Client: The target is a YlxR family protein from Actinomycetes, with this sequence: MVIRTCVGCRQRADKSTLVRVVARREGTEWSVLPDARGTLPGRGAYLHPSPECLDLAIRRRAFGRALRVEGRLTTDALGALFAQNQDQST

The starting nanobody is: QVQLVESGGGLVQAGGSLRLSCAASERILSYYNVGWFRQAPGKEREFVAAIYSGDDSTDYADSVKGRFTISRDNNKNTISLQMNSLKPEDTAVYYCAAWLTTGPPRDTSGYFHWGQGTQVTVSS

In silico complex, binder last:
Amino acid sequence: MVIRTCVGCRQRADKSTLVRVVARREGTEWSVLPDARGTLPGRGAYLHPSPECLDLAIRRRAFGRALRVEGRLTTDALGALFAQNQDQST
Amino acid sequence: QVQLVESGGGLVQAGGSLRLSCAASERILSYYNVGWFRQAPGKEREFVAAIYSGDDSTDYADSVKGRFTISRDNNKNTISLQMNSLKPEDTAVYYCAAWLTTGPPRDTSGYFHWGQGTQVTVSS
Repeated sequence: MVIRTCVGCRQRADKSTLVRVVARREGTEWSVLPDARGTLPGRGAYLHPSPECLDLAIRRRAFGRALRVEGRLTTDALGALFAQNQDQST
Repeated sequence: QVQLVESGGGLVQAGGSLRLSCAASERILSYYNVGWFRQAPGKEREFVAAIYSGDDSTDYADSVKGRFTISRDNNKNTISLQMNSLKPEDTAVYYCAAWLTTGPPRDTSGYFHWGQGTQVTVSS
């Protein structure tokens, strides 16, 4: 069991319940993208795949710090992906 | 919205073959690990096969290795499971699944999107 902290809600969780995300430079901004296999190079951060934890991470500006990138960030890909994770988990 | 719809189930004689297909409602399926699980009456849902995001590496349950082949077609946004040399113990409802968490697929405690299932029945 490997424990990681969700950058949204700041709860410790089994890595197997979290999504690894990485930053990719795309033009003038960074895109935060999922790395479901966990094999993409670079600094990663971990996040519950829920809209609630994504919103918390955005409000706290956690991605720039966690991924060690500066400048404009977009999380549009994660927003689209996590929209369906609205069962009883918050 | 990720919705998954399975098709291709049915009744087949032992030794026969079936090809299951799973269509996704979103063209973003390439970000997901995808796979197949099955559940026989009175048993827990069990892992069958996965094809992983990024490198399309595959993983199979020992009970199906050499008989089943998973594939992904990102252009058609579908996942397929070719099932050969079918046995009566393969009888189950087969579920397509998609997930973003990095843990092993046999641990379904993470966030999984599930289809509604398709019945496969293998007669002696």

Consultant: Every structure and effect on binding described here comes from computation, not from laboratory measurement.

Client: Numbering the nanobody sequentially, what does D55V+Y111N do?

Consultant: It is expected to reduce affinity sharply. In the template, our best design so far, binder D55 in CDR2 forms a salt bridge with target R37, and Y111 in CDR3 rests against target P49 and N85. The changes remove a charge and an aromatic ring, and no reliable complex emerges. Either loss could be responsible.

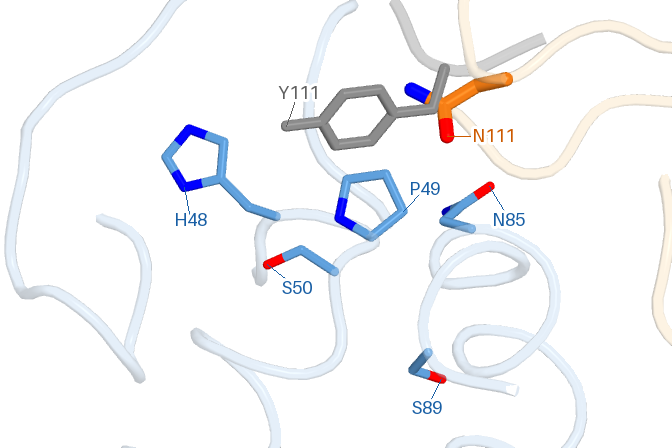
Y111N near target H48, P49 and N85, with the old side chain gray, the new one orange and target residues blue. These views use one predicted model apiece and draw its polar contacts as dashes; the text follows the consensus of the predictions, so the two can differ.

Client: What about G103A in CDR3?

Consultant: This variant is expected to enhance affinity and becomes the template. Glycine only grazes target S16, whereas alanine packs against it and forms a hydrogen bond between the two backbones. The methyl group may steady the loop. The gain comes even though binder D55 and S57 lose their bonds to target R37, and binder T102 stops packing against target A36.

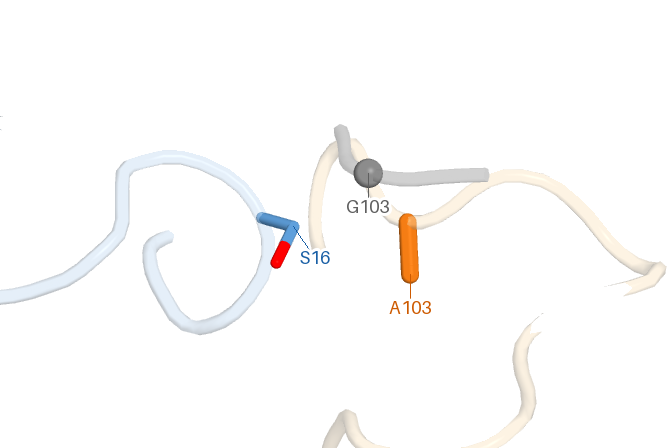
G103A beside target S16.

Client: How does Y31F+T101S fare?

Consultant: A large drop in affinity is expected, with no dependable pose. Binder Y31 in CDR1 lies against target L33, P34 and L81. T101 in CDR3 hydrogen-bonds to the backbone of target S16 and packs against T17 and L18. One change removes a hydroxyl and the other a methyl, and their effects cannot be separated.

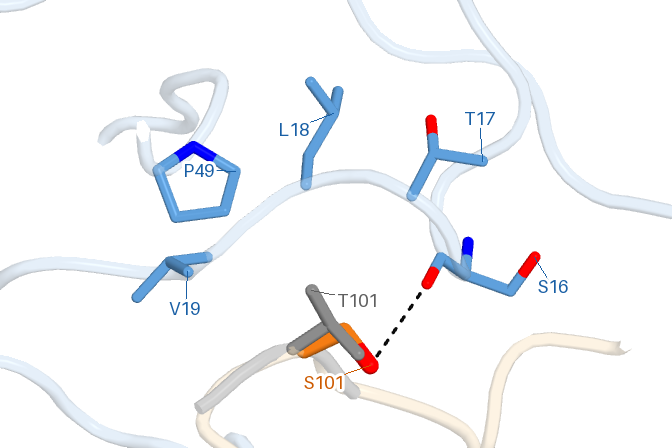
T101S with target S16, T17, L18, V19 and P49.

Client: And Y52E+L100F?

Consultant: That pair is expected to reduce affinity greatly. Binder Y52 in CDR2 packs against target R37, while L100 in CDR3 sits among target P34, L81 and F82. Glutamate could pair with arginine but gives up the ring's broad surface, and phenylalanine may crowd the leucine's site. Without a credible pose, both explanations are tentative.

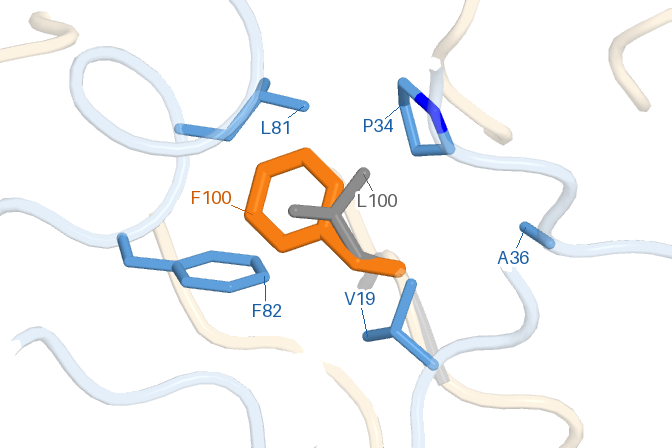
L100F among target V19, P34, A36, L81 and F82.

Client: What happens with F112L in CDR3?

Consultant: Affinity is expected to fall steeply. The phenylalanine has no consistent target contact, while leucine reaches target P49 in a shifted pose. Binder D55 and S57 regain their bonds to target R37, and H113 bonds to the backbone of target L81. However, binder T102 loses its backbone hydrogen bond with target L18, and Y111 leaves target P49. Those losses may outweigh the gains.

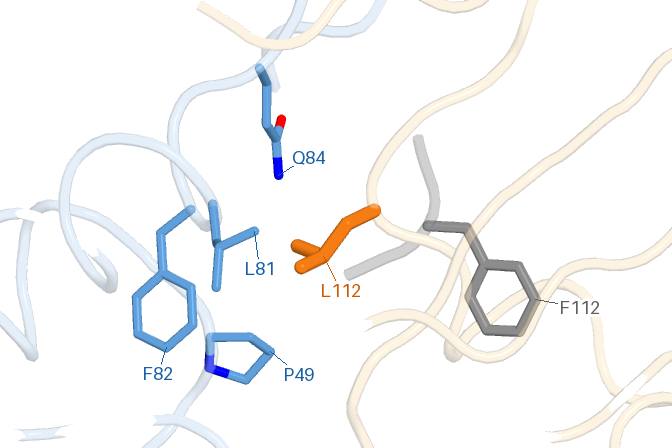
F112L near target P49, L81, F82 and Q84, with the old binder laid onto the new pose.

Client: What does N33H do in CDR1?

Consultant: It is expected to reduce affinity severely. The asparagine packs against target A36 and hydrogen-bonds to its backbone. Histidine can also form hydrogen bonds, but no convincing complex is predicted, so its larger ring may fit poorly in this template.

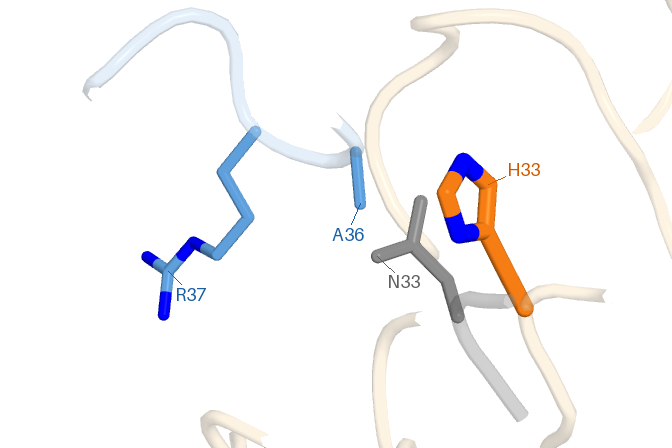
N33H beside target A36 and R37.

Client: How about T101N+A103N?

Consultant: Here the expected affinity is far lower, and the pose is uncertain. In the template, both binder residues hydrogen-bond to the backbone of target S16, and T101 also packs against target T17 and L18. Two longer, more polar side chains may be hard to accommodate so close to the target's main chain.

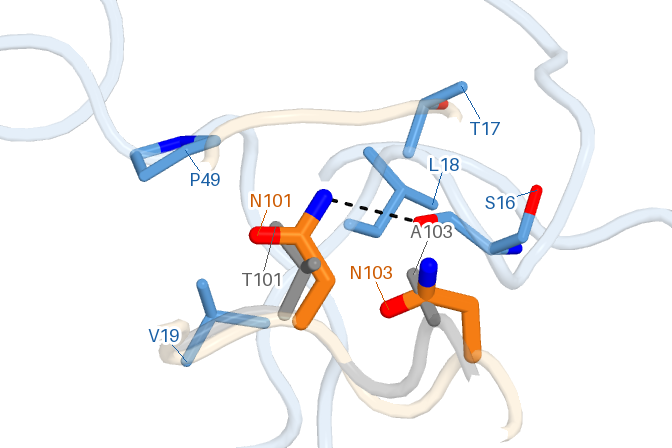
T101N+A103N with target S16, T17, L18, V19 and P49.

Client: What is the outlook for N33Y+Y111F?

Consultant: The variant is expected to reduce affinity considerably and has no reliable pose. Tyrosine puts a bulky ring where binder N33 bonds to the backbone of target A36. Phenylalanine keeps the ring that binder Y111 lays against target P49. The first change looks more disruptive, but that is a chemical inference.

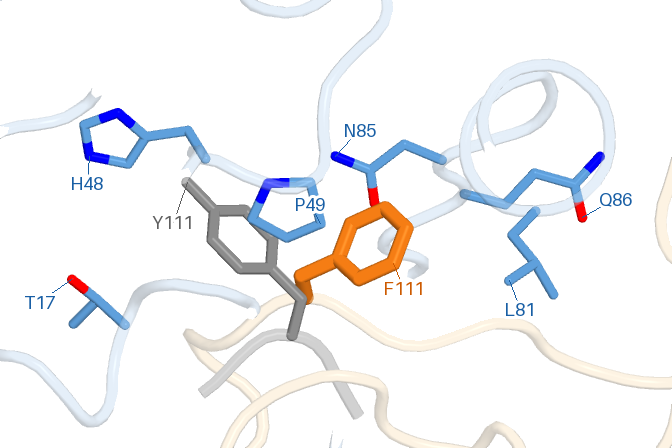
Y111F near target H48, P49, L81 and N85.

Client: And D55W?

Consultant: Expect a large reduction in affinity. Binder D55 only brushes target R37 in this template, and tryptophan does no more than brush target T39. Its large ring finds little to pack against, while binder Y32 and L100 both lose contact with target L81. The cost may therefore arise away from the changed residue.

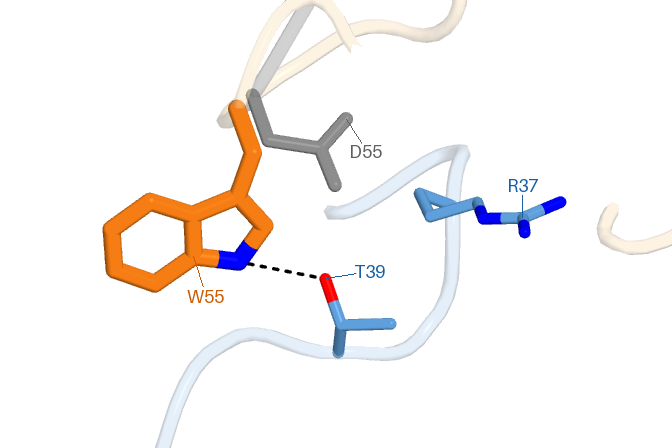
D55W near target R37 and T39.

Client: What comes of T108R+F112L, both in CDR3?

Consultant: Together they are expected to enhance affinity, giving a new template. Binder position 108 has no consistent target contact before or after, and L112 lightly touches target P49, L81 and F82. The pose shifts, restoring the bonds from binder D55 and S57 to target R37, while binder Y111 leaves target P49. F112L alone fares badly on the same template, so T108R makes the difference, though no contact of its own explains how.

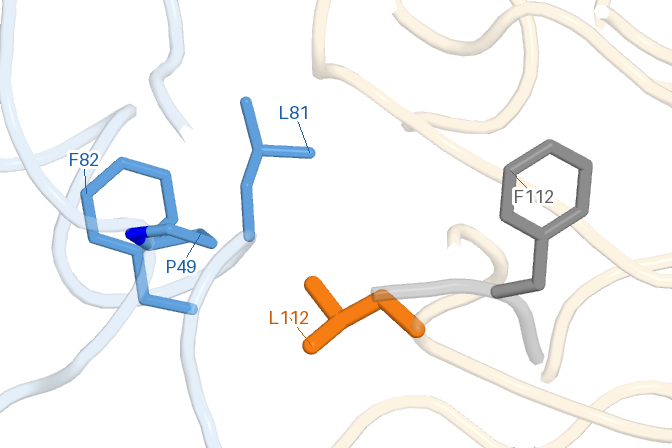
F112L with target P49, L81 and F82.

Client: How does Y31R+T101V compare?

Consultant: It is expected to reduce affinity drastically, leaving no trustworthy pose. Arginine puts a charge where binder Y31 meets the nonpolar target residues L33, P34 and L81. Valine preserves the shape of binder T101, which now also packs against target P49, but lacks a hydroxyl to bond with the backbone of target S16. Both changes could contribute.

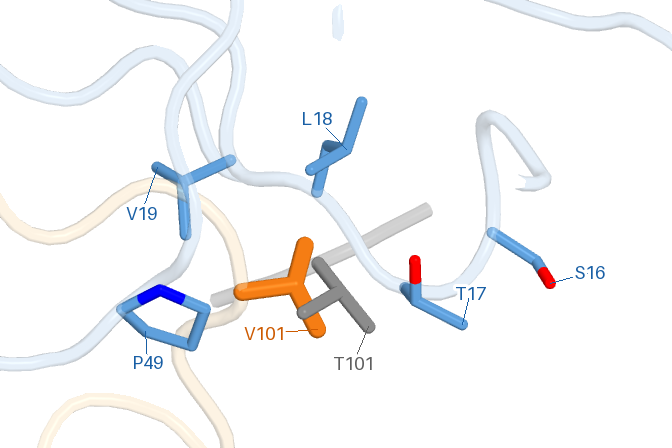
T101V near target S16, T17, L18 and P49, with the variant laid onto the template's pose.

Client: What about T101G+A103G?

Consultant: A major loss of affinity is expected. The template holds the backbone of target S16 through both binder positions. Glycine removes the threonine's hydroxyl and its packing against target T17, L18 and P49, and two glycines probably loosen the loop. No well-defined complex results.

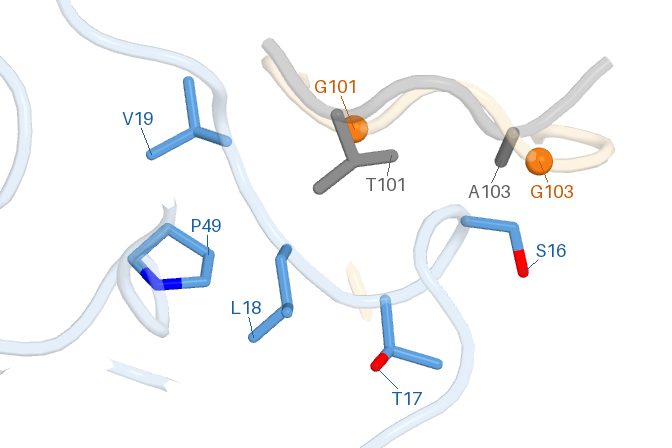
T101G+A103G beside target S16, T17, L18, V19 and P49.

Client: And T101L by itself?

Consultant: That single change is expected to reduce affinity greatly, with no dependable pose. Leucine is larger than threonine and has no hydroxyl for the backbone of target S16. The site beside target T17, L18 and P49 seems to need a compact side chain that can both pack and hydrogen-bond.

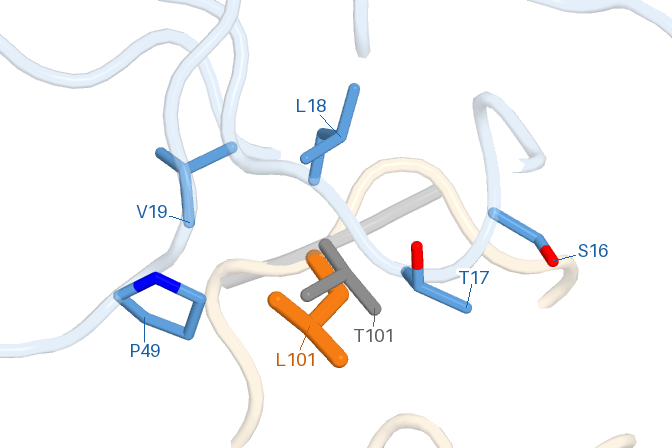
T101L with target S16, T17, L18, V19 and P49.

Client: What does N33H+T102S do?

Consultant: Affinity is expected to rise, and this variant becomes the template. Binder H33 keeps the asparagine's contacts with target A36 and adds packing against R37. In CDR3, T102 bonds to the backbone of target K15 and S16, whereas serine only skims them and L18. Binder V2 gains a backbone hydrogen bond to target N85, and L100 leaves target P34. Since N33H alone fares badly in an earlier template, its effect appears to depend on T102S, the intervening changes, or both.

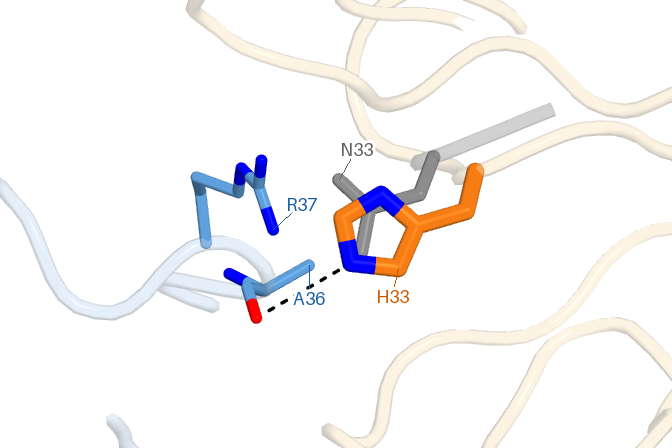
N33H next to target A36 and R37.

Client: How about Y32F+G110V?

Consultant: The pair is expected to enhance affinity and is carried forward. In CDR1, F32 still packs against target L81 but gives up the tyrosine's hydrogen bond to that residue's backbone. Binder V2 now packs against L81 too, which suits its nonpolar side chain. Position 110 in CDR3 has no consistent target contact either way, though valine might stiffen the loop. Neither change can be credited alone.

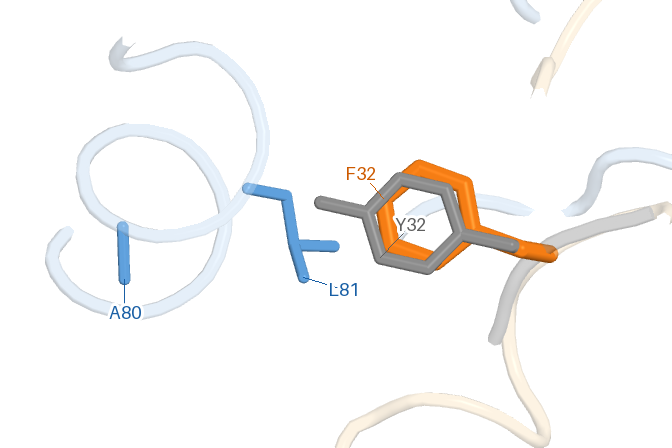
Y32F beside target A80 and L81.

Client: What happens with Y52D+H113G?

Consultant: They are expected to reduce affinity sharply. Aspartate removes the ring that binder Y52 packs against target R37, and glycine removes the side chain of H113, a CDR3 residue bonded to the backbone of target L81. No credible pose emerges. As in the variant containing Y52E, an acid facing the arginine does not ensure a predicted gain.

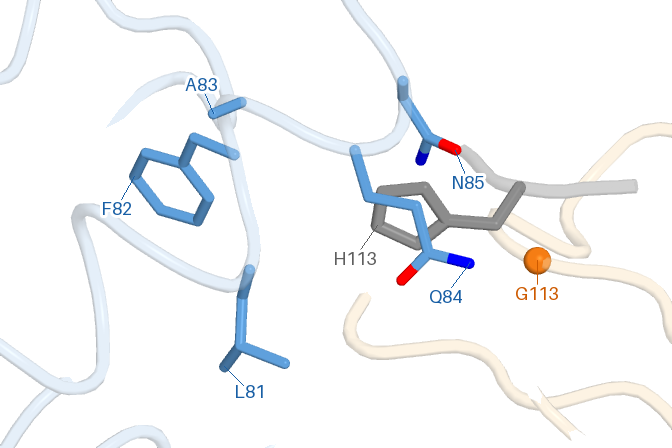
H113G near target L81, F82, A83, Q84 and N85.

Client: And Y52V+L112M?

Consultant: Much lower affinity is expected. Valine scarcely reaches target R37, and binder S57 loses its hydrogen bond to that arginine. Binder L112 packs against target P49 and makes a backbone hydrogen bond to Q84; methionine keeps P49 and adds F82 but loses the bond. Either site could account for the drop.

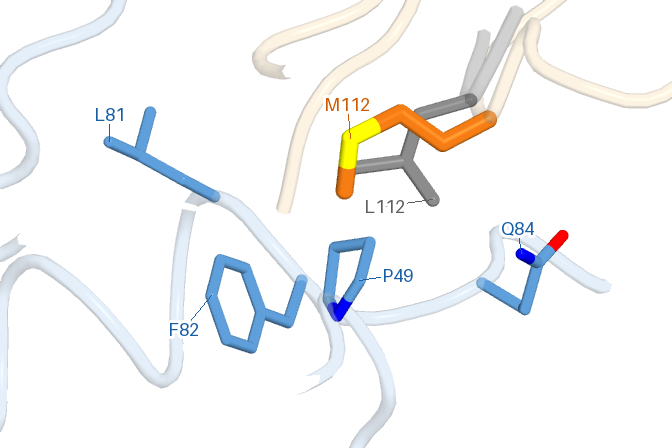
L112M with target P49, L81, F82 and Q84.

Client: How does Y31R+L100W fare?

Consultant: This variant is expected to reduce affinity by a wide margin, and its pose is unresolved. Binder Y31 covers target P34 and L81, a patch probably ill suited to a charge. Binder L100 sits against target V19 and F82, where tryptophan may be too bulky.

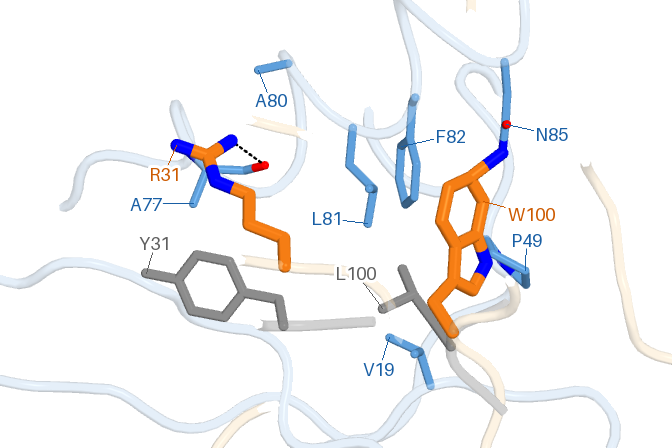
L100W+Y31R near target V19, P49, A80, L81 and F82.

Client: What about Y52F+T101V?

Consultant: It is expected to reduce affinity, though less severely than the preceding variant. Binder F52 keeps the packing against target R37. V101 packs against target S16, T17, L18 and P49 but loses the hydrogen bond to the S16 backbone. Binder Q1 and Y31 gain contacts with target A83 and L33, respectively. The missing bond is a plausible cause, although Y52F may contribute.

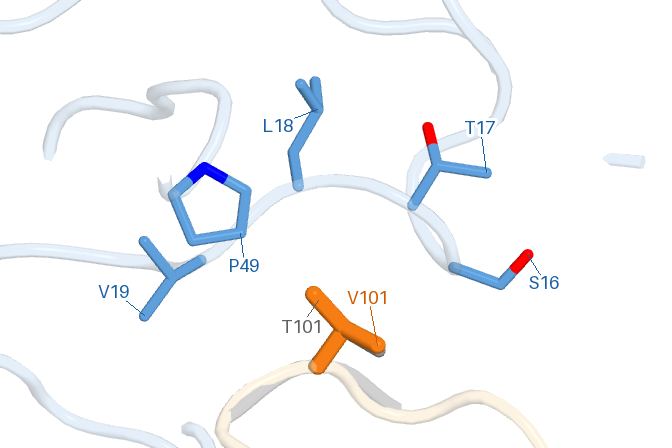
T101V among target S16, T17, L18, V19 and P49.

Client: Which design is best overall?

Consultant: The one carrying Y32F+N33H+T102S+G103A+T108R+G110V+F112L. Its interface is confidently predicted, and it is expected to enhance affinity greatly over the starting nanobody.

Its sequence is: QVQLVESGGGLVQAGGSLRLSCAASERILSYFHVGWFRQAPGKEREFVAAIYSGDDSTDYADSVKGRFTISRDNNKNTISLQMNSLKPEDTAVYYCAAWLTSAPPRDRSVYLHWGQGTQVTVSS

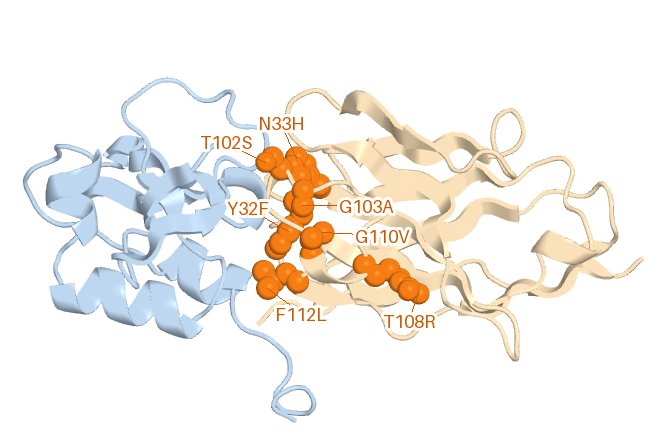
The whole final complex, with the target pale blue, the binder pale orange and side chains that differ from the start as orange spheres.

Client: What does this target want from a binder?

Consultant: The predictions favor nonpolar cover for target L81, supplied by binder V2, I28, Y31 and F32, with leucine at binder 100 against target V19 and F82. Around target R37, they favor an aromatic ring at binder 52, D55 for a salt bridge and S57 for a hydrogen bond.

They also favor hydrogen bonds to the target's backbone: binder T101 to S16, H33 to A36 and H113 to L81. Threonine at 101 stands out, since every variant replacing it has lower expected affinity. Alanine is preferred to glycine at binder 103. Binder L112 packs against target P49 and bonds to Q84, but both it and H33 succeed in the predictions only alongside other changes.

The predictions argue against leucine at binder 101 and tryptophan at 55. With less certainty, because those changes come in pairs, they also discourage arginine at 31, large rings at 100 and loss of the ring at 52.